Interviewer: What chemical problem does this site pose?

Designer: The target is RamA, a DNA-binding transcriptional regulator from Pantoea coffeiphila. Its largely helical surface mixes aromatic and aliphatic side chains with charges of both signs, so a binder must cover greasy patches without stranding polar groups. Every structure and outcome here is computed, not measured.

Interviewer: The target sequence is: MDFQQETVDDILPWIDEHIGLPLHIQDVAARSGYSKWYFQRLFRQRMNQTLGSYIRERRLYYASQDLALTELTVLDIALRYGFESQQSFTRLFTRYFKAPPARWRRTQR

The starting binder, a nanobody, is: QVQLVESGGGLAKPGGSLRLSCVATGTIGIILVMGWYRQAPGKDRELVAEILSNGRTNYADSVKGRFTISRDDAKNAVYLQMSDLKSEDTAVYYCNIFERPDPSNPFNLAIYWGQGTRVTVSS

Predicted structure:
Amino acid sequence: MDFQQETVDDILPWIDEHIGLPLHIQDVAARSGYSKWYFQRLFRQRMNQTLGSYIRERRLYYASQDLALTELTVLDIALRYGFESQQSFTRLFTRYFKAPPARWRRTQR
Amino acid sequence: QVQLVESGGGLAKPGGSLRLSCVATGTIGIILVMGWYRQAPGKDRELVAEILSNGRTNYADSVKGRFTISRDDAKNAVYLQMSDLKSEDTAVYYCNIFERPDPSNPFNLAIYWGQGTRVTVSS
């Protein structure tokens, strides 16, 4: 594994640890020591998806697990995983899961 | 759609070992995460271990060093090797997958759960 692949792999746990914070692409790239543009190219090469798409899917993954497994409100879950509002979370979740979070939650119970 | 079939549960003595298996069948897209959760009587279901498509693993603190998750993408299978079993490991273990059902549509995500396999650790 070359140094560039190691750098991408080393950042993945850091992304998970910071998934609930404002996690902008420039912040992730700054962690890598590469420019924003170059790091995103490395990430796409290593992960076969964009950095933004990866972060979005990780947030949706964690949110879907909390919806299924906890009694946290939709607002609490949205804020826990770095969405700016319940509205933005609901729109994105519905786009991906084809149902609003509260309705989707009920199908998991 | 997707069906998950768990196997390998059963009765074990403290200090013993079990290997759980889960196979996904049906129309399967890109599996992003495979994992094992467990639910003890009267408790919430909790993450035990997960493994991402890139091989990265995450474990609950309570099982680190004792359990090992692995996946076989050719069989769409995930395994949990459980060693040094303790009475507090007694639970129903559930297989879980997180997938992109249509590889050409990134805005399509789905979660599937297995029916569960019981693990009992007692003297």
């Amino acid at each position: 594994m070359d140094f560039q692949q190691e750098t991408v792999d080393d950042i993945l746990p850091w992304i998970d640890e910071h998934i609930g914070l404002p996690l902008h692409i420039q912040d992730v790239a700054a962690r890598s020591g590469y420019s924003k543009w170059y790091f995103q190219r490395l990430f796409r090469q290593r992960m076969n998806q964009t950095l933004g798409s990866y972060i979005r899917e990780r947030r949706l993954y964690y949110a879907s697990q909390d919806l299924a497994l906890t009694e946290l409100t939709v607002l609490d879950i949205a804020l826990r995983y770095g969405f700016e509002s319940q509205q933005s979370f609901t729109r994105l979740f519905t786009r991906y899961f084809k149902a609003p979070p509260a309705r989707w939650r009920r199908t998991q119970r | 759609q997707v069906q998950l079939v768990e196997s390998g549960g059963g009765l074990a003595k403290p200090g013993g070992s079990l290997r759980l298996s889960c196979v996904a069948t049906g129309t399967i897209g890109i599996i992003l995460v495979m994992g094992w959760y467990r639910q003890a009587p009267g408790k919430d279901r909790e993450l035990v271990a997960e493994i991402l498509s890139n091989g990265r693993t995450n474990y609950a603190d309570s099982v680190k060093g004792r359990f090992t998750i692995s996946r076989d993408d050719a069989k769409n299978a995930v395994y949990l090797q459980m060693s040094d079993l303790k009475s507090e490991d007694t639970a129903v273990y559930y297989c879980n997958i997180f997938e992109r059902p249509d590889p050409s549509n990134p805005f399509n995500l789905a979660i599937y759960w297995g029916q569960g396999t019981r693990v009992t650790v007692s003297s």

Numbering runs sequentially along each chain, and each round is compared with the reference, the best design so far. Does R56W/R100E make binding tighter or looser?

Designer: Far looser, by prediction, with no reliable pose. The binder's R56, in CDR2, lies against target L12 and P13 and forms a salt bridge with D16. Its R100, in CDR3, pairs with target E57. Tryptophan gives up the first pairing, and glutamate would set acid against acid at the second. Either could contribute.

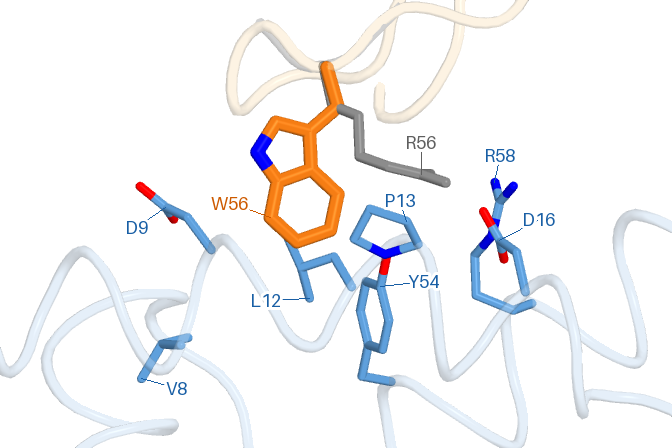
R56W overlaid on the reference pose near target L12, P13, D16 and R58, with the old side chain gray, the new one orange and target residues blue. These views use one predicted model apiece and draw its polar contacts as dashes; the text follows the consensus of the predictions, so the two can differ.

Interviewer: Is the binder improved by E50D/F107G?

Designer: It appears not; predicted binding worsens. In CDR2, the shorter aspartate keeps E50's hydrogen bond to target Y61 but loses the packing on that ring and the salt bridge to target R58. In CDR3, glycine keeps the backbone hydrogen bond to target K98 but has nothing to replace F107's ring against target R95 and Y96. Small gains elsewhere evidently don't compensate, and I can't divide the blame.

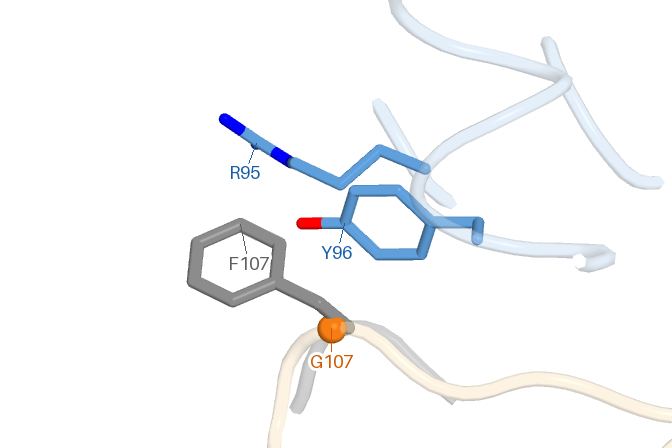
F107G beside target R95 and Y96.

Interviewer: Is E50W bad news?

Designer: Yes, very bad news for predicted binding, and no convincing pose emerges. Glutamate bridges to target R58 and hydrogen bonds to Y61. Tryptophan has no charge and much more bulk, so I infer that this spot suits a slender polar side chain.

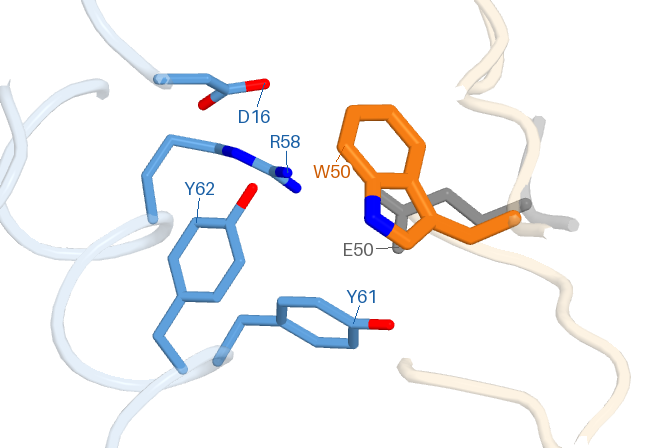
E50W near target R58, Y61 and Y62.

Interviewer: What's the verdict on R56Y/L109I?

Designer: Unfavorable, with weaker modelled binding. Tyrosine still covers target L12 and P13, and trades the D16 salt bridge for a hydrogen bond. In CDR3, isoleucine retains L109's backbone hydrogen bond to target Y96 and its packing on Y96 and F97, but no longer reaches L60. Branching nearer the backbone may fit less well, though the changes aren't separated.

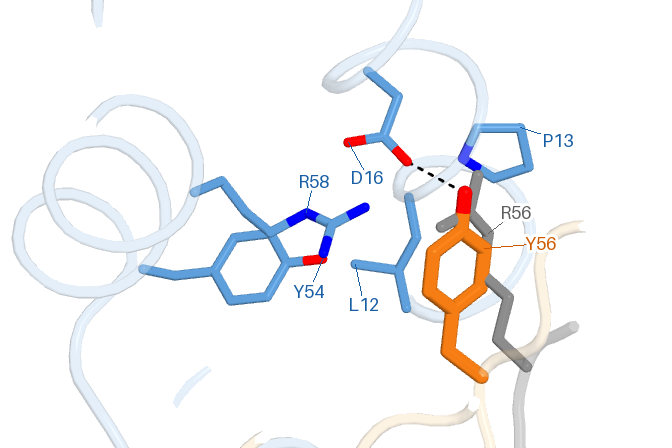
R56Y near target L12, P13 and D16.

Interviewer: Is binding diminished by N58Q?

Designer: No, it is predicted to stay about level. The binder's N58, in CDR2, only grazes target D16 and R58. The longer glutamine hydrogen bonds to target D16 and Y62, but such bonds may merely replace ones to water. The change is not kept.

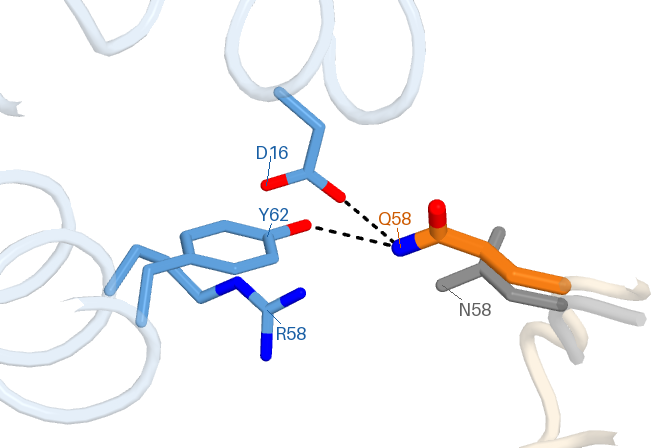
N58Q near target D16, R58 and Y62.

Interviewer: Does R100Y bind more tightly or more loosely than the reference?

Designer: Much more loosely, according to the prediction, which settles on no dependable pose. Tyrosine cannot reproduce arginine's salt bridge to target E57. Since this change comes alone, it points to that long, positive side chain as an anchor.

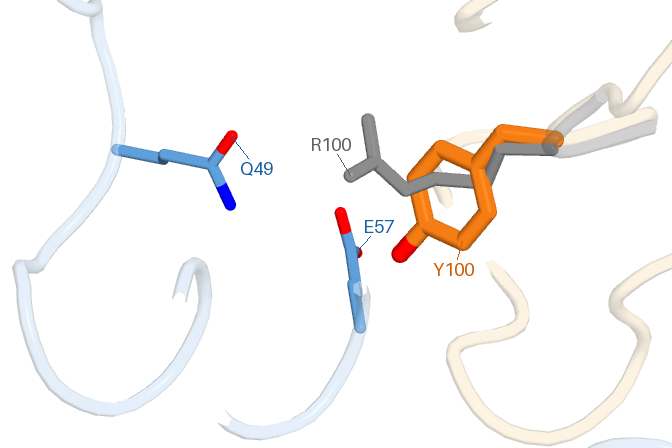
R100Y overlaid on the reference pose near target Q49 and E57.

Interviewer: Does N96D/R100D improve things?

Designer: It appears not; computed binding is far worse, and the binder's placement becomes uncertain. Its N96, in CDR3, hydrogen bonds to target Q65, and aspartate removes the amide donor while adding a charge. The other aspartate would face target E57. Losing R100 could be enough to explain this, so we learn little about N96.

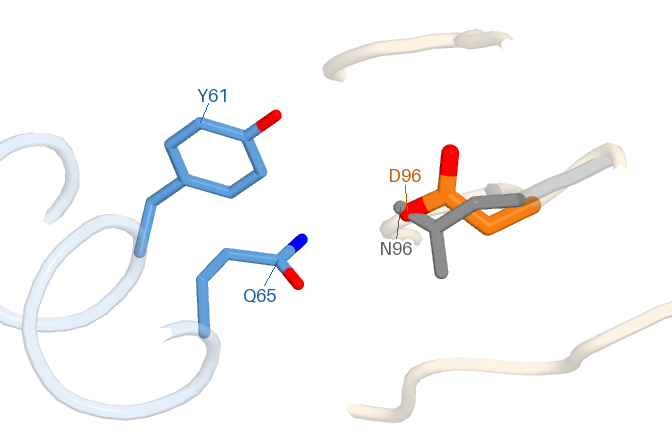
N96D overlaid on the reference pose near target Y61 and Q65.

Interviewer: Is R56Q bad news for binding?

Designer: No, neither good nor bad in the prediction. Glutamine still rests on target L12 and P13 and hydrogen bonds to D16, while the binder's N54 gains contact with L12. The salt bridge goes, but so does the like-charge proximity to target R58, and those effects may cancel. The reference keeps arginine.

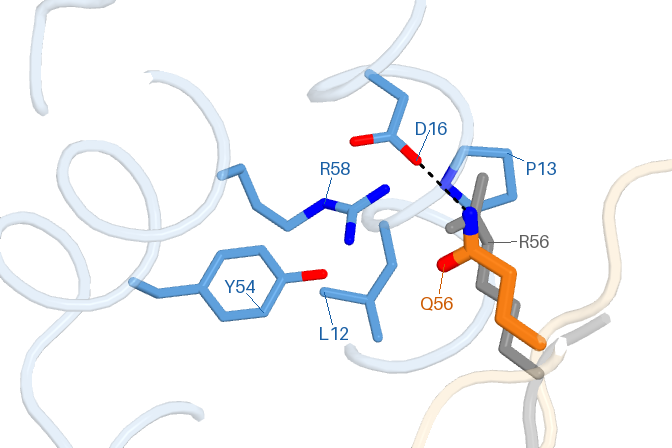
R56Q near target L12, P13, D16 and R58.

Interviewer: And the verdict on L109A?

Designer: Unfavorable: binding is expected to weaken. Alanine keeps the backbone bond and still touches target Y96 and F97, but falls short of L60, as isoleucine does. The binder's I111 picks up F97 without rescuing the result. Leucine's reach seems to matter.

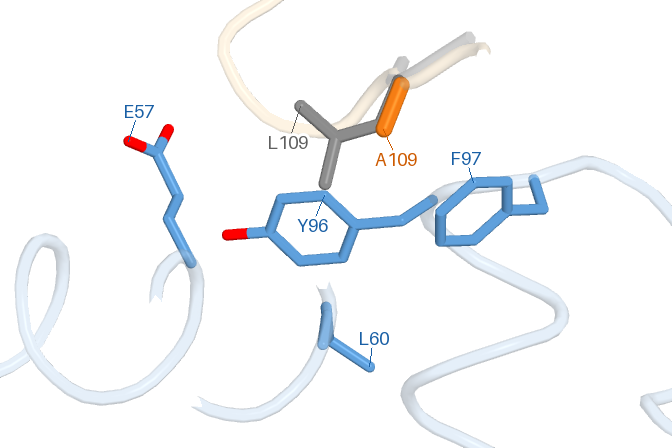
L109A among target L60, Y96 and F97.

Interviewer: Does L52T/N54T diminish binding?

Designer: No; predicted binding is enhanced, and this becomes the reference. Both changes lie in CDR2. Position 52 goes from packing on target R58 to brushing it, while position 54 goes from skimming target L12 and M47 to packing on M47. Framework W113 also gains a hydrogen bond to target Q108. Threonine's methyl group plausibly suits methionine, but neither change can claim the credit alone.

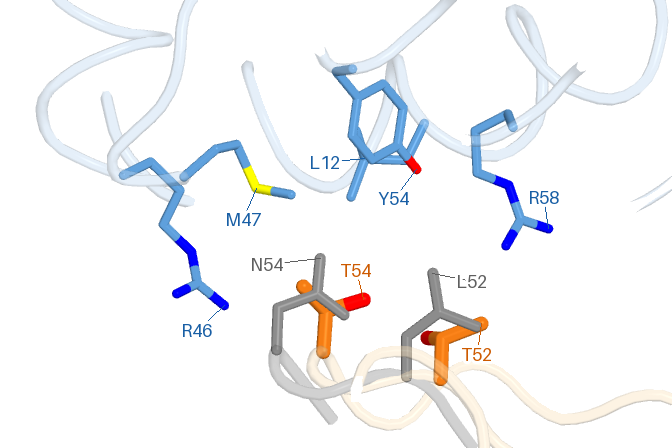
L52T/N54T near target L12, M47, Y54 and R58.

Interviewer: Is binding tighter or looser with T54L/F98L?

Designer: Far looser in the model, with no trustworthy pose to inspect. In the reference, T54 meets target M47, and F98, in CDR3, sits against target Y61 and F97. Leucine may fill that aromatic space poorly, or may sit badly at 54; this round can't say which.

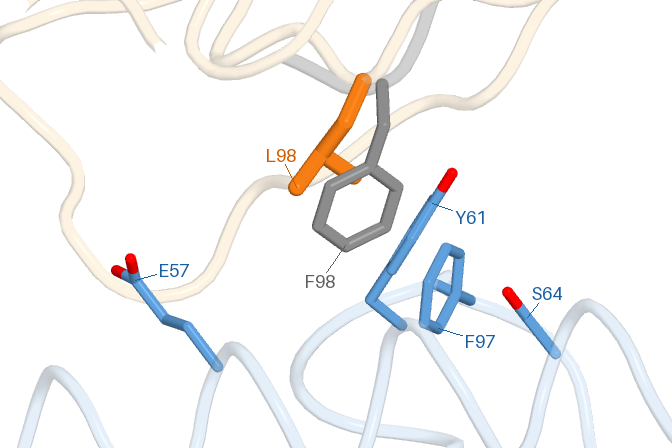
F98L near target Y61 and F97.

Interviewer: Is T52N/I111F an improvement?

Designer: It appears not; modelled binding declines. Position 52 swaps a glancing contact with target R58 for one with L12. In CDR3, I111 packs on target F97 and W104, whereas phenylalanine meets Q65 and W104. The binder's R56 also loses its D16 bridge and moves away from target R58. The larger ring might shift the fit, but so might the asparagine.

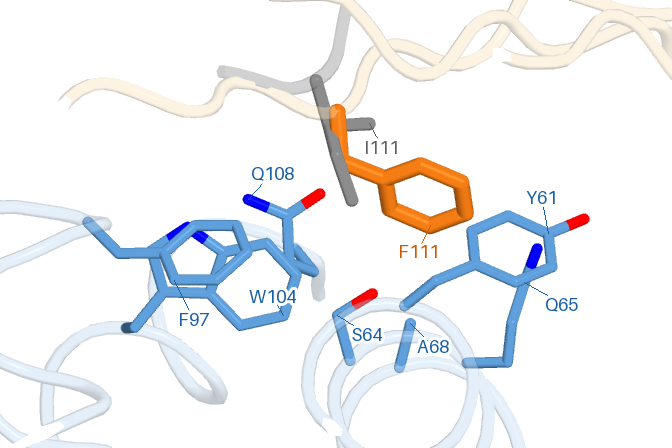
I111F near target Q65, F97 and W104.

Interviewer: Is T54Y/F107Y bad news?

Designer: Neither good nor bad, by prediction, so the reference stands. Tyrosine at 54 keeps M47, adds packing on target L12 and Y54, and hydrogen bonds to the latter. Y107 makes the same contacts as phenylalanine, while W113 loses its bond to target Q108. A broader footprint brings no net gain. Still, the room for tyrosine at 54 casts more suspicion on the earlier F98L.

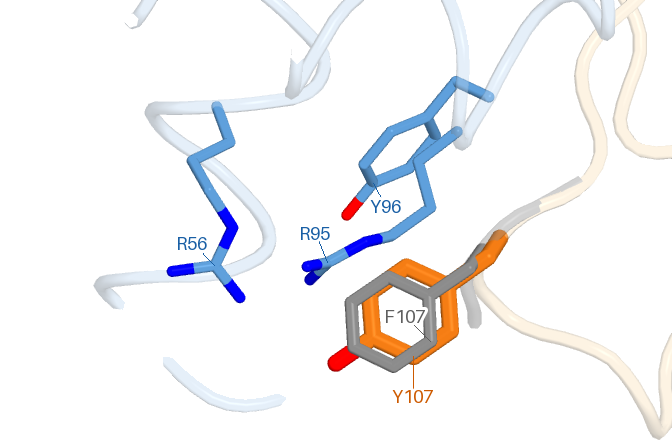
F107Y near target R56, R95 and Y96.

Interviewer: What's the verdict on F107Y/N108S?

Designer: Favorable: predicted binding improves, and both changes enter the reference. Y107 preserves the packing on target R95 and Y96 and the backbone bond to K98. Next to it in CDR3, asparagine lightly touches target Y96 and K98, and serine only Y96. These contacts don't explain the gain, and neither change is tested alone.

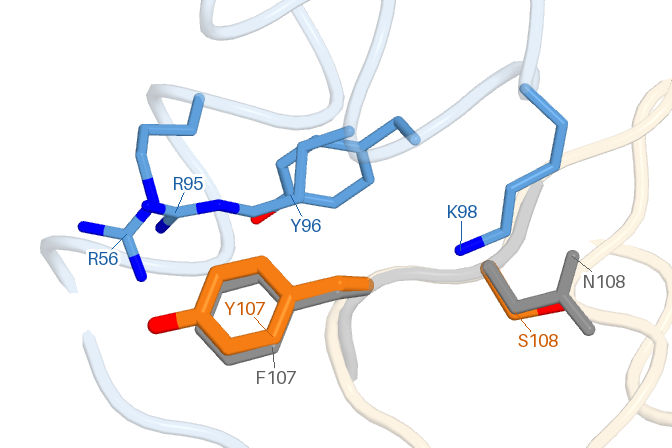
F107Y/N108S near target R95, Y96 and K98.

Interviewer: Is binding diminished with I111L?

Designer: No; it is computed to be stronger, and the change is carried forward. Leucine stays on target W104 but lets go of F97, and the binder's W113 regains its starting contact with target L69. The two side chains are equal in size, so I infer that moving the branch outward helps this part of the binder settle.

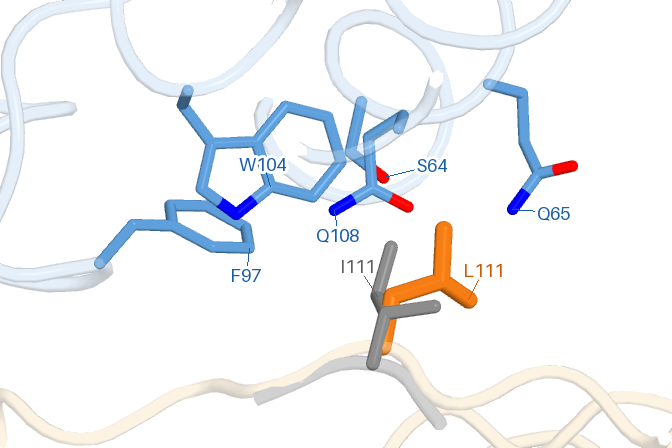
I111L near target F97, W104 and Q108.

Interviewer: Does R100Q/L109V bind more tightly or more loosely?

Designer: Much more loosely, the prediction says. Glutamine only skims target E57, where arginine forms a salt bridge. Valine keeps the backbone bond and the packing on target Y96 and F97, but loses leucine's contacts with E57 and L60. Both losses echo earlier rounds, although their shares are unknown.

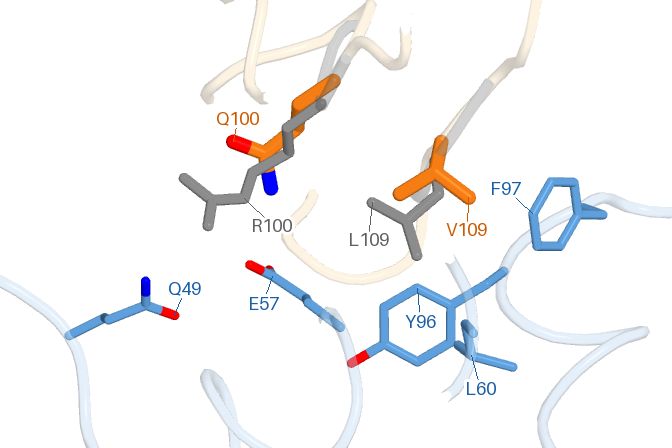
R100Q/L109V near target E57, L60, Y96 and F97.

Interviewer: Which design comes out best overall?

Designer: The one carrying L52T/N54T/F107Y/N108S/I111L. It has a confidently modelled interface and is predicted to bind far better than the start.

Its sequence is: QVQLVESGGGLAKPGGSLRLSCVATGTIGIILVMGWYRQAPGKDRELVAEITSTGRTNYADSVKGRFTISRDDAKNAVYLQMSDLKSEDTAVYYCNIFERPDPSNPYSLALYWGQGTRVTVSS

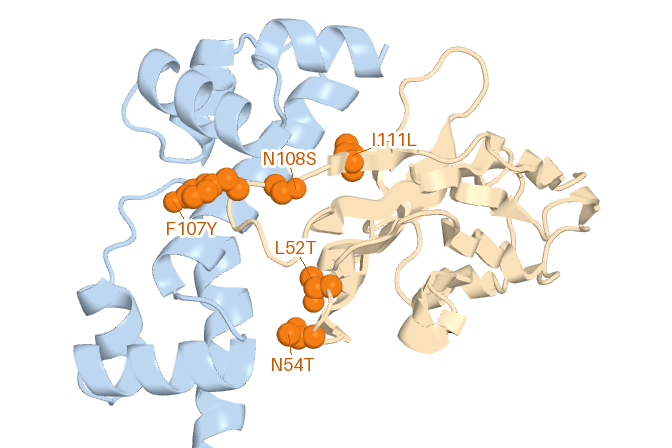
The final complex, with the target pale blue, the binder pale orange and the side chains that differ from the start as orange spheres.

Interviewer: So what does this target want from a binder?

Designer: The predictions favor a CDR3 with arginine at 100 facing target E57, and leucine at 109 reaching L60 while its backbone bonds to Y96. The best design also has aromatic rings at 98, against target Y61 and F97, and at 107, against R95 and Y96. At 111, leucine is preferred to isoleucine beside target W104.

In CDR2, they favor keeping glutamate at 50 against target Y61, although its salt bridge to R58 is absent from the final model. Position 56 accepts arginine or glutamine, lying on target L12 and P13 with a polar tip toward D16. The threonines at 52 and 54 help as a pair, as do Y107 and S108. The binder's V33 on target Y61, and framework Y37, R45 and W113 around L69, complete the interface but go untested.

The predictions argue against replacing R100, putting a bulky ring at 50 or shortening the reach of 109. They also warn against trusting added contacts, since several variants gain them without any expected gain in binding.